Redesigning a nanobody against Aspergillus cell wall mannoprotein 1

The target was cell wall mannoprotein 1 from Aspergillus subgenus Circumdati: MLAKHVLAVLLSVGASAIPFDKRDASAVLADFNTLSTDLSALGSAISSFDGTLNGALGVQQKEGQVETALKQTVSDVKASTAFSAADSTSVTNAVTGLEPSIVNVLNDLVSKKSGFDSVGVTSIVVSDLNSLHDLTGQLSTELQSKVTSGDASTISDEAARLDAEYKKAIAAYS

The starting nanobody, numbered sequentially along its chain, was: QVQLQESGGGLVQPGGSLRLSCAASGTTLPMLLMGWYRQAPGKERELVASINEKDVTEYAESVEGRFTISRDNVKNTLYLQMNSLKPEDTAMYYCRDYVRNSWGQGTQVTVSS

In silico complex, binder last:
């Protein structure tokens, strides 16, 4: 009900031992909420893409926001200590919860290929796919080093499924 | 770091012309996907013109036929030729590099009434 990101930040400000711990699970969960929002916006932009260059610019803007959020998430996971069992569960649920949104974006990019081709931006879409693929892989690798061994297995399985989906989408553009 | 710097704005009478420039520094890489935006006082920033790596261009309906976007990849400079200017074209004009996710700081265009 409450905005967890704001509440978590406010609650943690009051303790002298908190600043370093604040870049652990709470920061990472806030990053996943941003990622979820940005993936949804990207999916909507691709779904509503009208085959114009201006429409393609809108898609590229949303893709840039997803990349920025991914980079922030990777950075925050790198800066985190190993998660408690409870935090490991929360983080693992958050990242696996993104899988449908990522797959939807990839499928929509493939289905809209002819439109992107007609406005001459397919090389940029391929570059975007490679960047998202790389960042998603980095995120998975960093998360696996911070979560419990059982959760690492879950995240590794997701990473394998997403790797296959990225490769499929990239192949469709080659 | 890529930095974009707009120039060429100023005060002009209705019917006049201006040519805006957007110079990229901090890179020798070409400008592949670029846009010009404007923001009038109290309004949201709007896309005015766009150009891709193959010189395909698009324009907002309000400026079509009057504005021309172009680019010089040797100079790493984007241009907006603005003809037949109207008071409603008064705005801060920004260039955007979509590949590098960069904005310029803007140049003011004022078309006096």
């Amino acid at each position: 009900m409450l905005a967890k990101h704001v509440l978590a930040v406010l609650l943690s400000v009051g303790a002298s031992a908190i600043p370093f711990d604040k870049r652990d699970a709470s920061a990472v969960l806030a990053d996943f909420n941003t990622l979820s929002t940005d993936l949804s916006a990207l999916g909507s932009a691709i779904s509503s893409f009208d085959g114009t260059l201006n429409g393609a610019l809108g898609v590229q803007q949303k893709e840039g926001q997803v990349e920025t959020a991914l980079k922030q998430t990777v950075s925050d996971v790198k800066a985190s200590t190993a998660f408690s069992a409870a935090d490991s569960t929360s983080v693992t649920n958050a990242v696996t919860g993104l899988e449908p949104s990522i797959v939807n974006v990839l499928n929509d990019l493939v289905s809209k290929k002819s439109g992107f081709d007609s406005v001459g931006v397919t090389s940029i879409v391929v570059s975007d796919l490679n960047s998202l693929h790389d960042l998603t892989g980095q995120l998975s690798t960093e998360l696996q080093s911070k979560v419990t061994s059982g959760d690492a297995s879950t995240i590794s399985d997701e990473a394998a499924r997403l790797d296959a989906e990225y490769k499929k989408a990239i192949a469709a553009y080659s | 770091q890529v930095q974009l710097q707009e120039s060429g704005g100023g005060l002009v009478q209705p019917g006049g012309s201006l040519r805006l420039s957007c110079a990229a520094s901090g890179t020798t890489l070409p400008m592949l996907l670029m846009g010009w935006y404007r923001q009038a006082p109290g309004k949201e920033r709007e896309l005015v013109a766009s150009i891709n790596e193959k010189d395909v261009t698009e324009y907002a309906e309000s400026v079509e036929g009057r504005f021309t976007i172009s680019r010089d990849n040797v100079k790493n400079t984007l241009y907006l030729q603005m003809n037949s200017l109207k008071p409603e074209d008064t705005a801060m004009y920004y260039c955007r590099d979509y590949v590098r996710n960069s904005w310029g700081q803007g140049t003011q265009v004022t078309v006096s009434s």

All structures and outcomes here were computed, and none has been checked by experiment.

The first design made the swap Y98D in the binder's CDR3. Put simply, it was predicted to stick less tightly than the starting template. Y98 had rested against target L57 and Q60, with its backbone hydrogen bonding to Q60, whereas the variant had no reliable binding pose. A short, charged aspartate is probably a poor cover for a leucine. The swap was dropped.

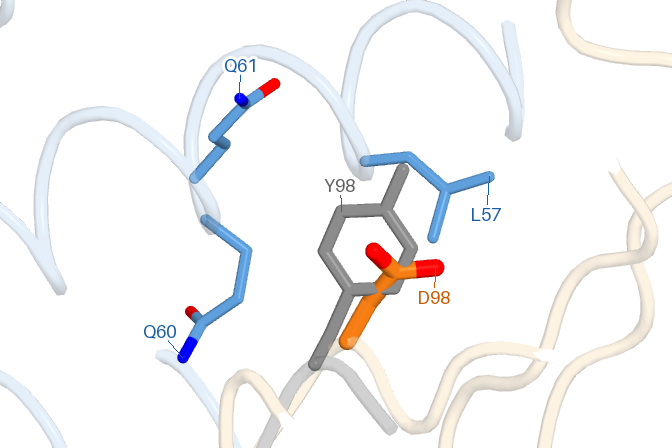
Y98D near target L57, Q60 and Q61, with the old side chain gray, the new one orange and target residues blue. Dashes in these pictures mark polar contacts in a single prediction; only those that persist from model to model count as bonds in the text.

The next design tried I51L in CDR2. Our model suggested that it left recognition of the target about the same. Either side chain only grazed target L53, although binder framework residue L47 lost its contact with target L57. The template stayed as it was.

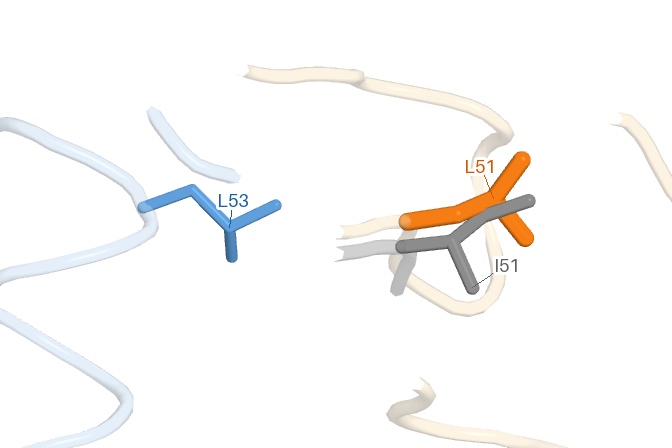
I51L beside target L53.

With Y98F and V99I applied together in CDR3, predicted binding was enhanced. F98 still lay against target L57, but the contacts with Q60 were gone. I99 met target I124, as valine had, and binder R96 gained contact with target Q61. Removing a hydroxyl and adding a methyl group may have suited these hydrophobic partners, though neither swap can be credited alone. This design became the template.

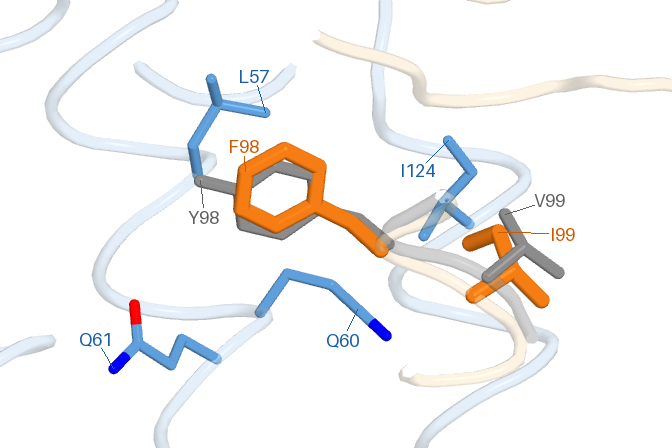
Y98F and V99I with target L57, Q60, Q61 and I124.

For the pairing of E53T in CDR2 with R96T in CDR3, expected binding went down sharply. E53 had hydrogen bonded to target S123 and R96 had leaned on target Q61, but the variant could not be placed with confidence. Threonine may have been too short for either role. Both swaps were discarded.

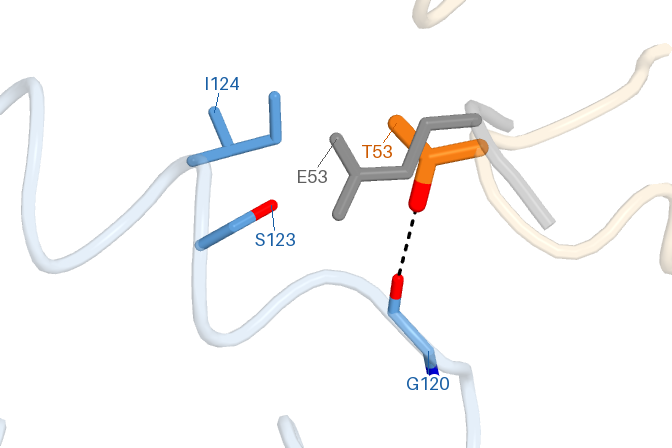
E53T near target G120, S123 and I124.

The swap K54G in CDR2 was predicted to make this template stick far less tightly. K54 had lain against target G120, and no dependable pose emerged without it. Glycine removes side-chain packing and loosens the backbone, either of which might have mattered in this version of the loop. The lysine was retained.

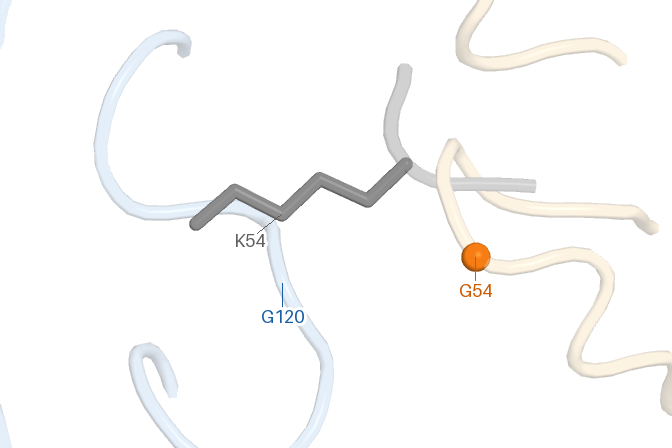
K54G beside target G120.

F98W enlarged the aromatic ring in CDR3, and the model suggested that it greatly hindered recognition. F98 had fitted against target L57, while the tryptophan variant found no convincing pose. The larger ring may have been too bulky, and the template kept F98.

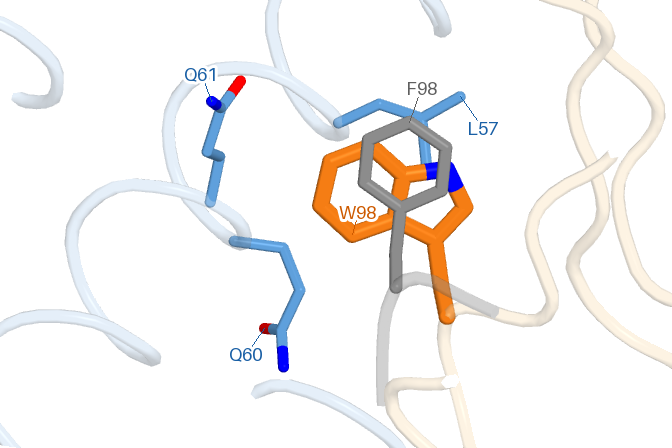
F98W with target L57, Q60 and Q61.

With R96T applied alone, binding was predicted to be reduced. Arginine had reached target Q61, and shortening it again left the pose uncertain. The drop was smaller than with the earlier pair, hinting that E53T had carried a cost of its own. R96 stayed.

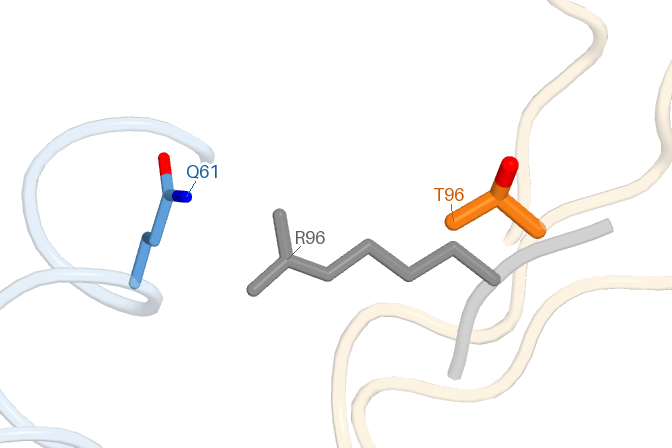
R96T beside target Q61.

For I51V, computed binding fell steeply, and no trustworthy pose remained. The faint contact between binder I51 and target L53 did not explain so large an effect. Since leucine had been tolerated, the smaller valine perhaps gave CDR2 too little internal support. The swap was set aside.

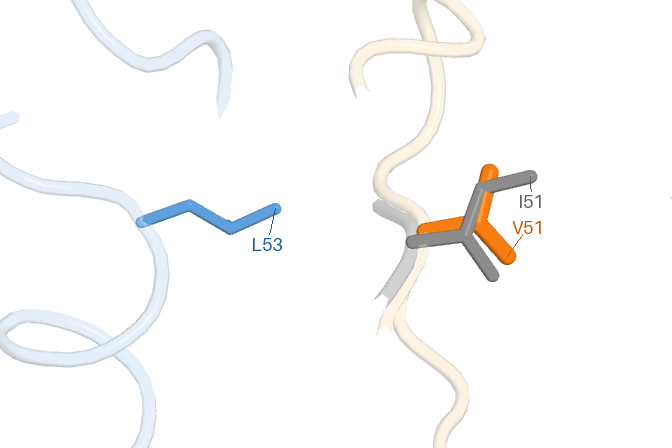
I51V near target L53.

Another design combined L33M in CDR1 with F98R in CDR3. In short, it was expected to stick much less tightly. L33 had spanned target L57, Q60 and I124, and F98 had also covered L57, but the variant's placement was unreliable. A charge beside that leucine may have been unfavorable, although the two effects could not be separated. Neither swap was kept.

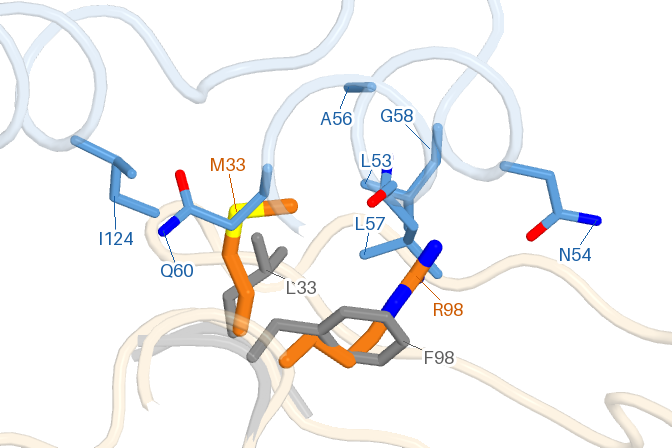
L33M and F98R, laid onto the earlier design's pose, with target L53, N54, A56, L57, G58, Q60 and I124.

Next came N52T in CDR2, which the model suggested would severely hinder recognition. N52 had hydrogen bonded to the backbone of target V119 and G120 and nestled against G120 and V121. Threonine gave no credible pose, possibly because its branch next to the backbone crowded this turn of the target. The template was unchanged.

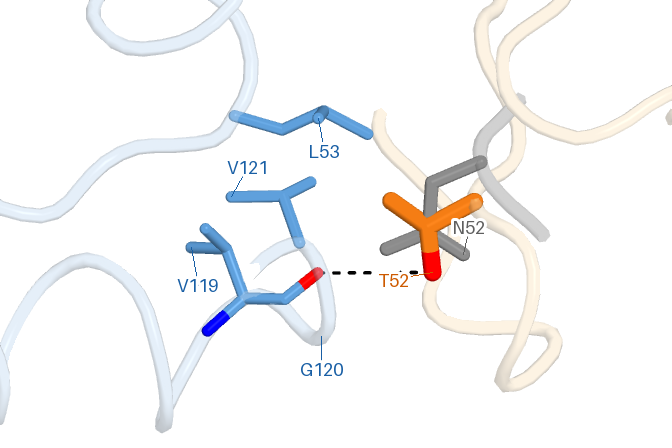
N52T with target L53, V119, G120 and V121.

With N52S applied instead, predicted binding was greatly enhanced. S52 kept the hydrogen bond to the target V119 backbone and touched target L53, giving up the contacts with G120 and V121. Serine offers threonine's hydroxyl without its methyl group, so the site seemed to prefer a small, unbranched polar residue. This design became the template.

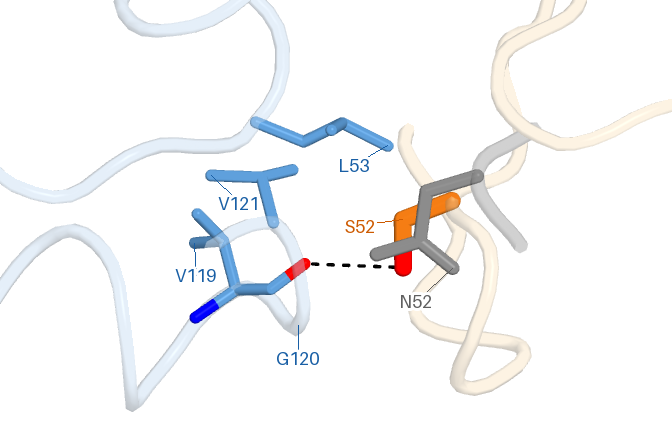
N52S with target L53, V119, G120 and V121.

For L32R in CDR1, expected binding went up. Leucine had only brushed target I124. Arginine lay against it and hydrogen bonded to target S127 and to both the side chain and backbone of S123, while binder I99 gained contact with target Q60. A long aliphatic stem with a polar tip appeared well matched to an isoleucine bordered by serines. R32 joined the template.

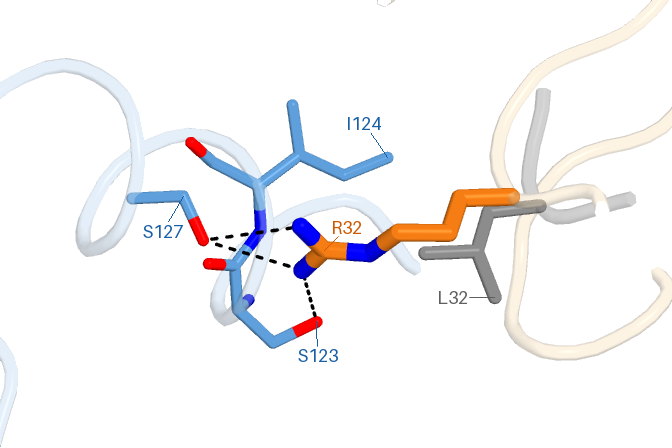
L32R with target S123, I124 and S127.

L33W in CDR1 together with V56I in CDR2 was predicted to make the binder stick far less tightly. W33 kept leucine's partners and added target L53, A56 and V121, while I56 met target V119 as valine had. However, binder R32 lost its hold on target I124, S127 and the S123 backbone. The bulky ring may have displaced its neighbor, though V56I was not tested separately. Both swaps were dropped.

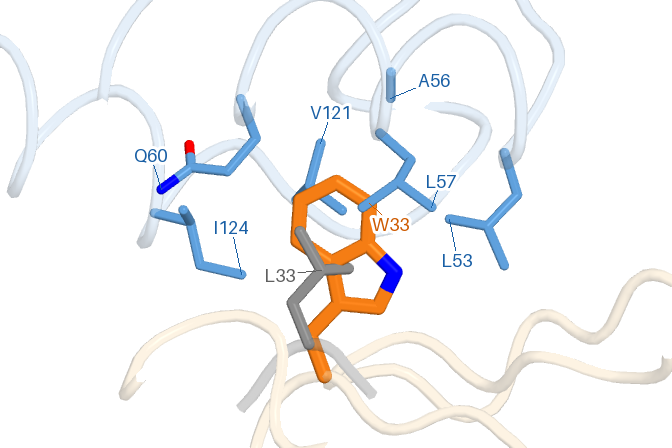
L33W with target L53, A56, L57, Q60, V121 and I124.

S52T and E58L were then combined in CDR2, and the model suggested that they strongly hindered recognition. S52 had engaged target L53 and V119, and E58 had hydrogen bonded to target N54 and the backbone of L53 and N54. The variant had no well-supported pose. Leucine's side chain cannot form such bonds, but threonine at 52 had already fared badly, so the cost of E58L remained unclear. The template stood.

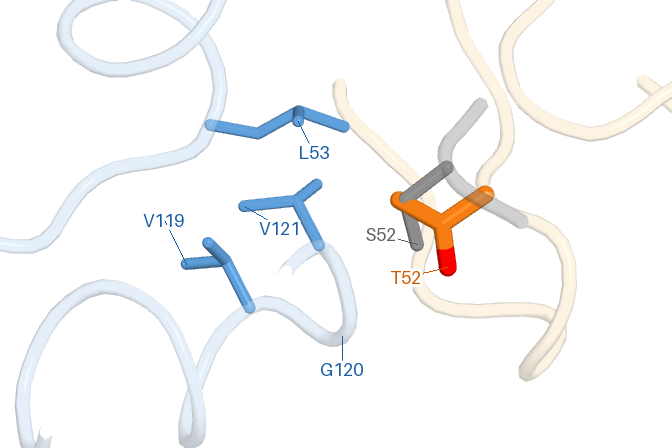
S52T with target L53, V119, G120 and V121.

With K54G applied again, now on the template carrying S52 and R32, predicted binding was enhanced. A backbone-to-backbone hydrogen bond with target G120 replaced lysine's packing there, although binder E58 lost a hydrogen bond to target N54. The reversal showed that this swap depended on context: perhaps the nearby S52 let the flexible glycine approach the target loop. G54 was kept.

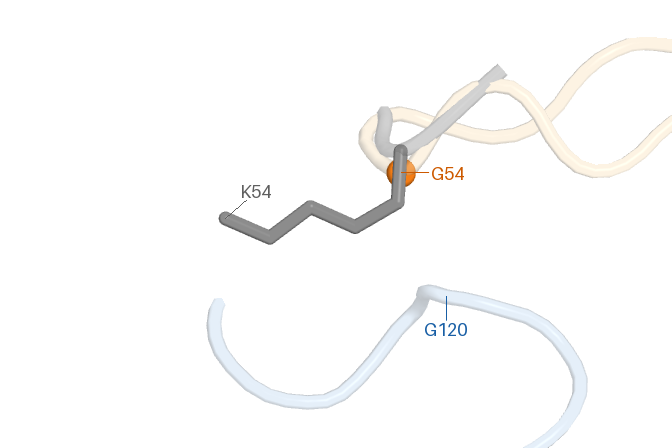
K54G beside target G120.

That design, carrying L32R, N52S, K54G, Y98F and V99I, was the best overall, with a confidently modelled interface and far better predicted binding than the start. Its sequence was: QVQLQESGGGLVQPGGSLRLSCAASGTTLPMRLMGWYRQAPGKERELVASISEGDVTEYAESVEGRFTISRDNVKNTLYLQMNSLKPEDTAMYYCRDFIRNSWGQGTQVTVSS

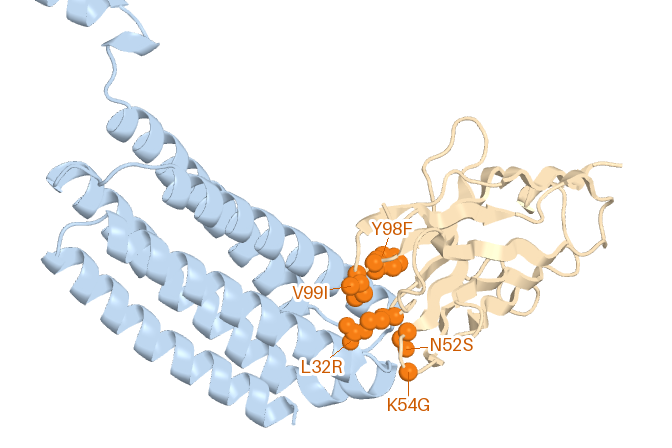
The whole final complex, with the target pale blue, the binder pale orange and side chains that differ from the start as orange spheres.

Taken together, the predictions favored moderately sized hydrophobic side chains over the target's helical L57 and I124, supplied by binder L33, F98 and I99. Around them, they favored long polar residues: binder R32 reaching target S123 and S127, E53 reaching S123, and R96 resting on Q61. Binder S50 and E58 supplied hydrogen bonds at target L53 and N54, though their individual worth was not established. Against target V119 and G120, the preference was for serine at binder position 52 and, once S52 and R32 were present, glycine at 54.

The predictions disfavored aspartate or tryptophan at binder position 98, threonine at 52 or 96, and valine at 51. Arginine at 98 and methionine or tryptophan at 33 were also suspect, but appeared only in paired swaps.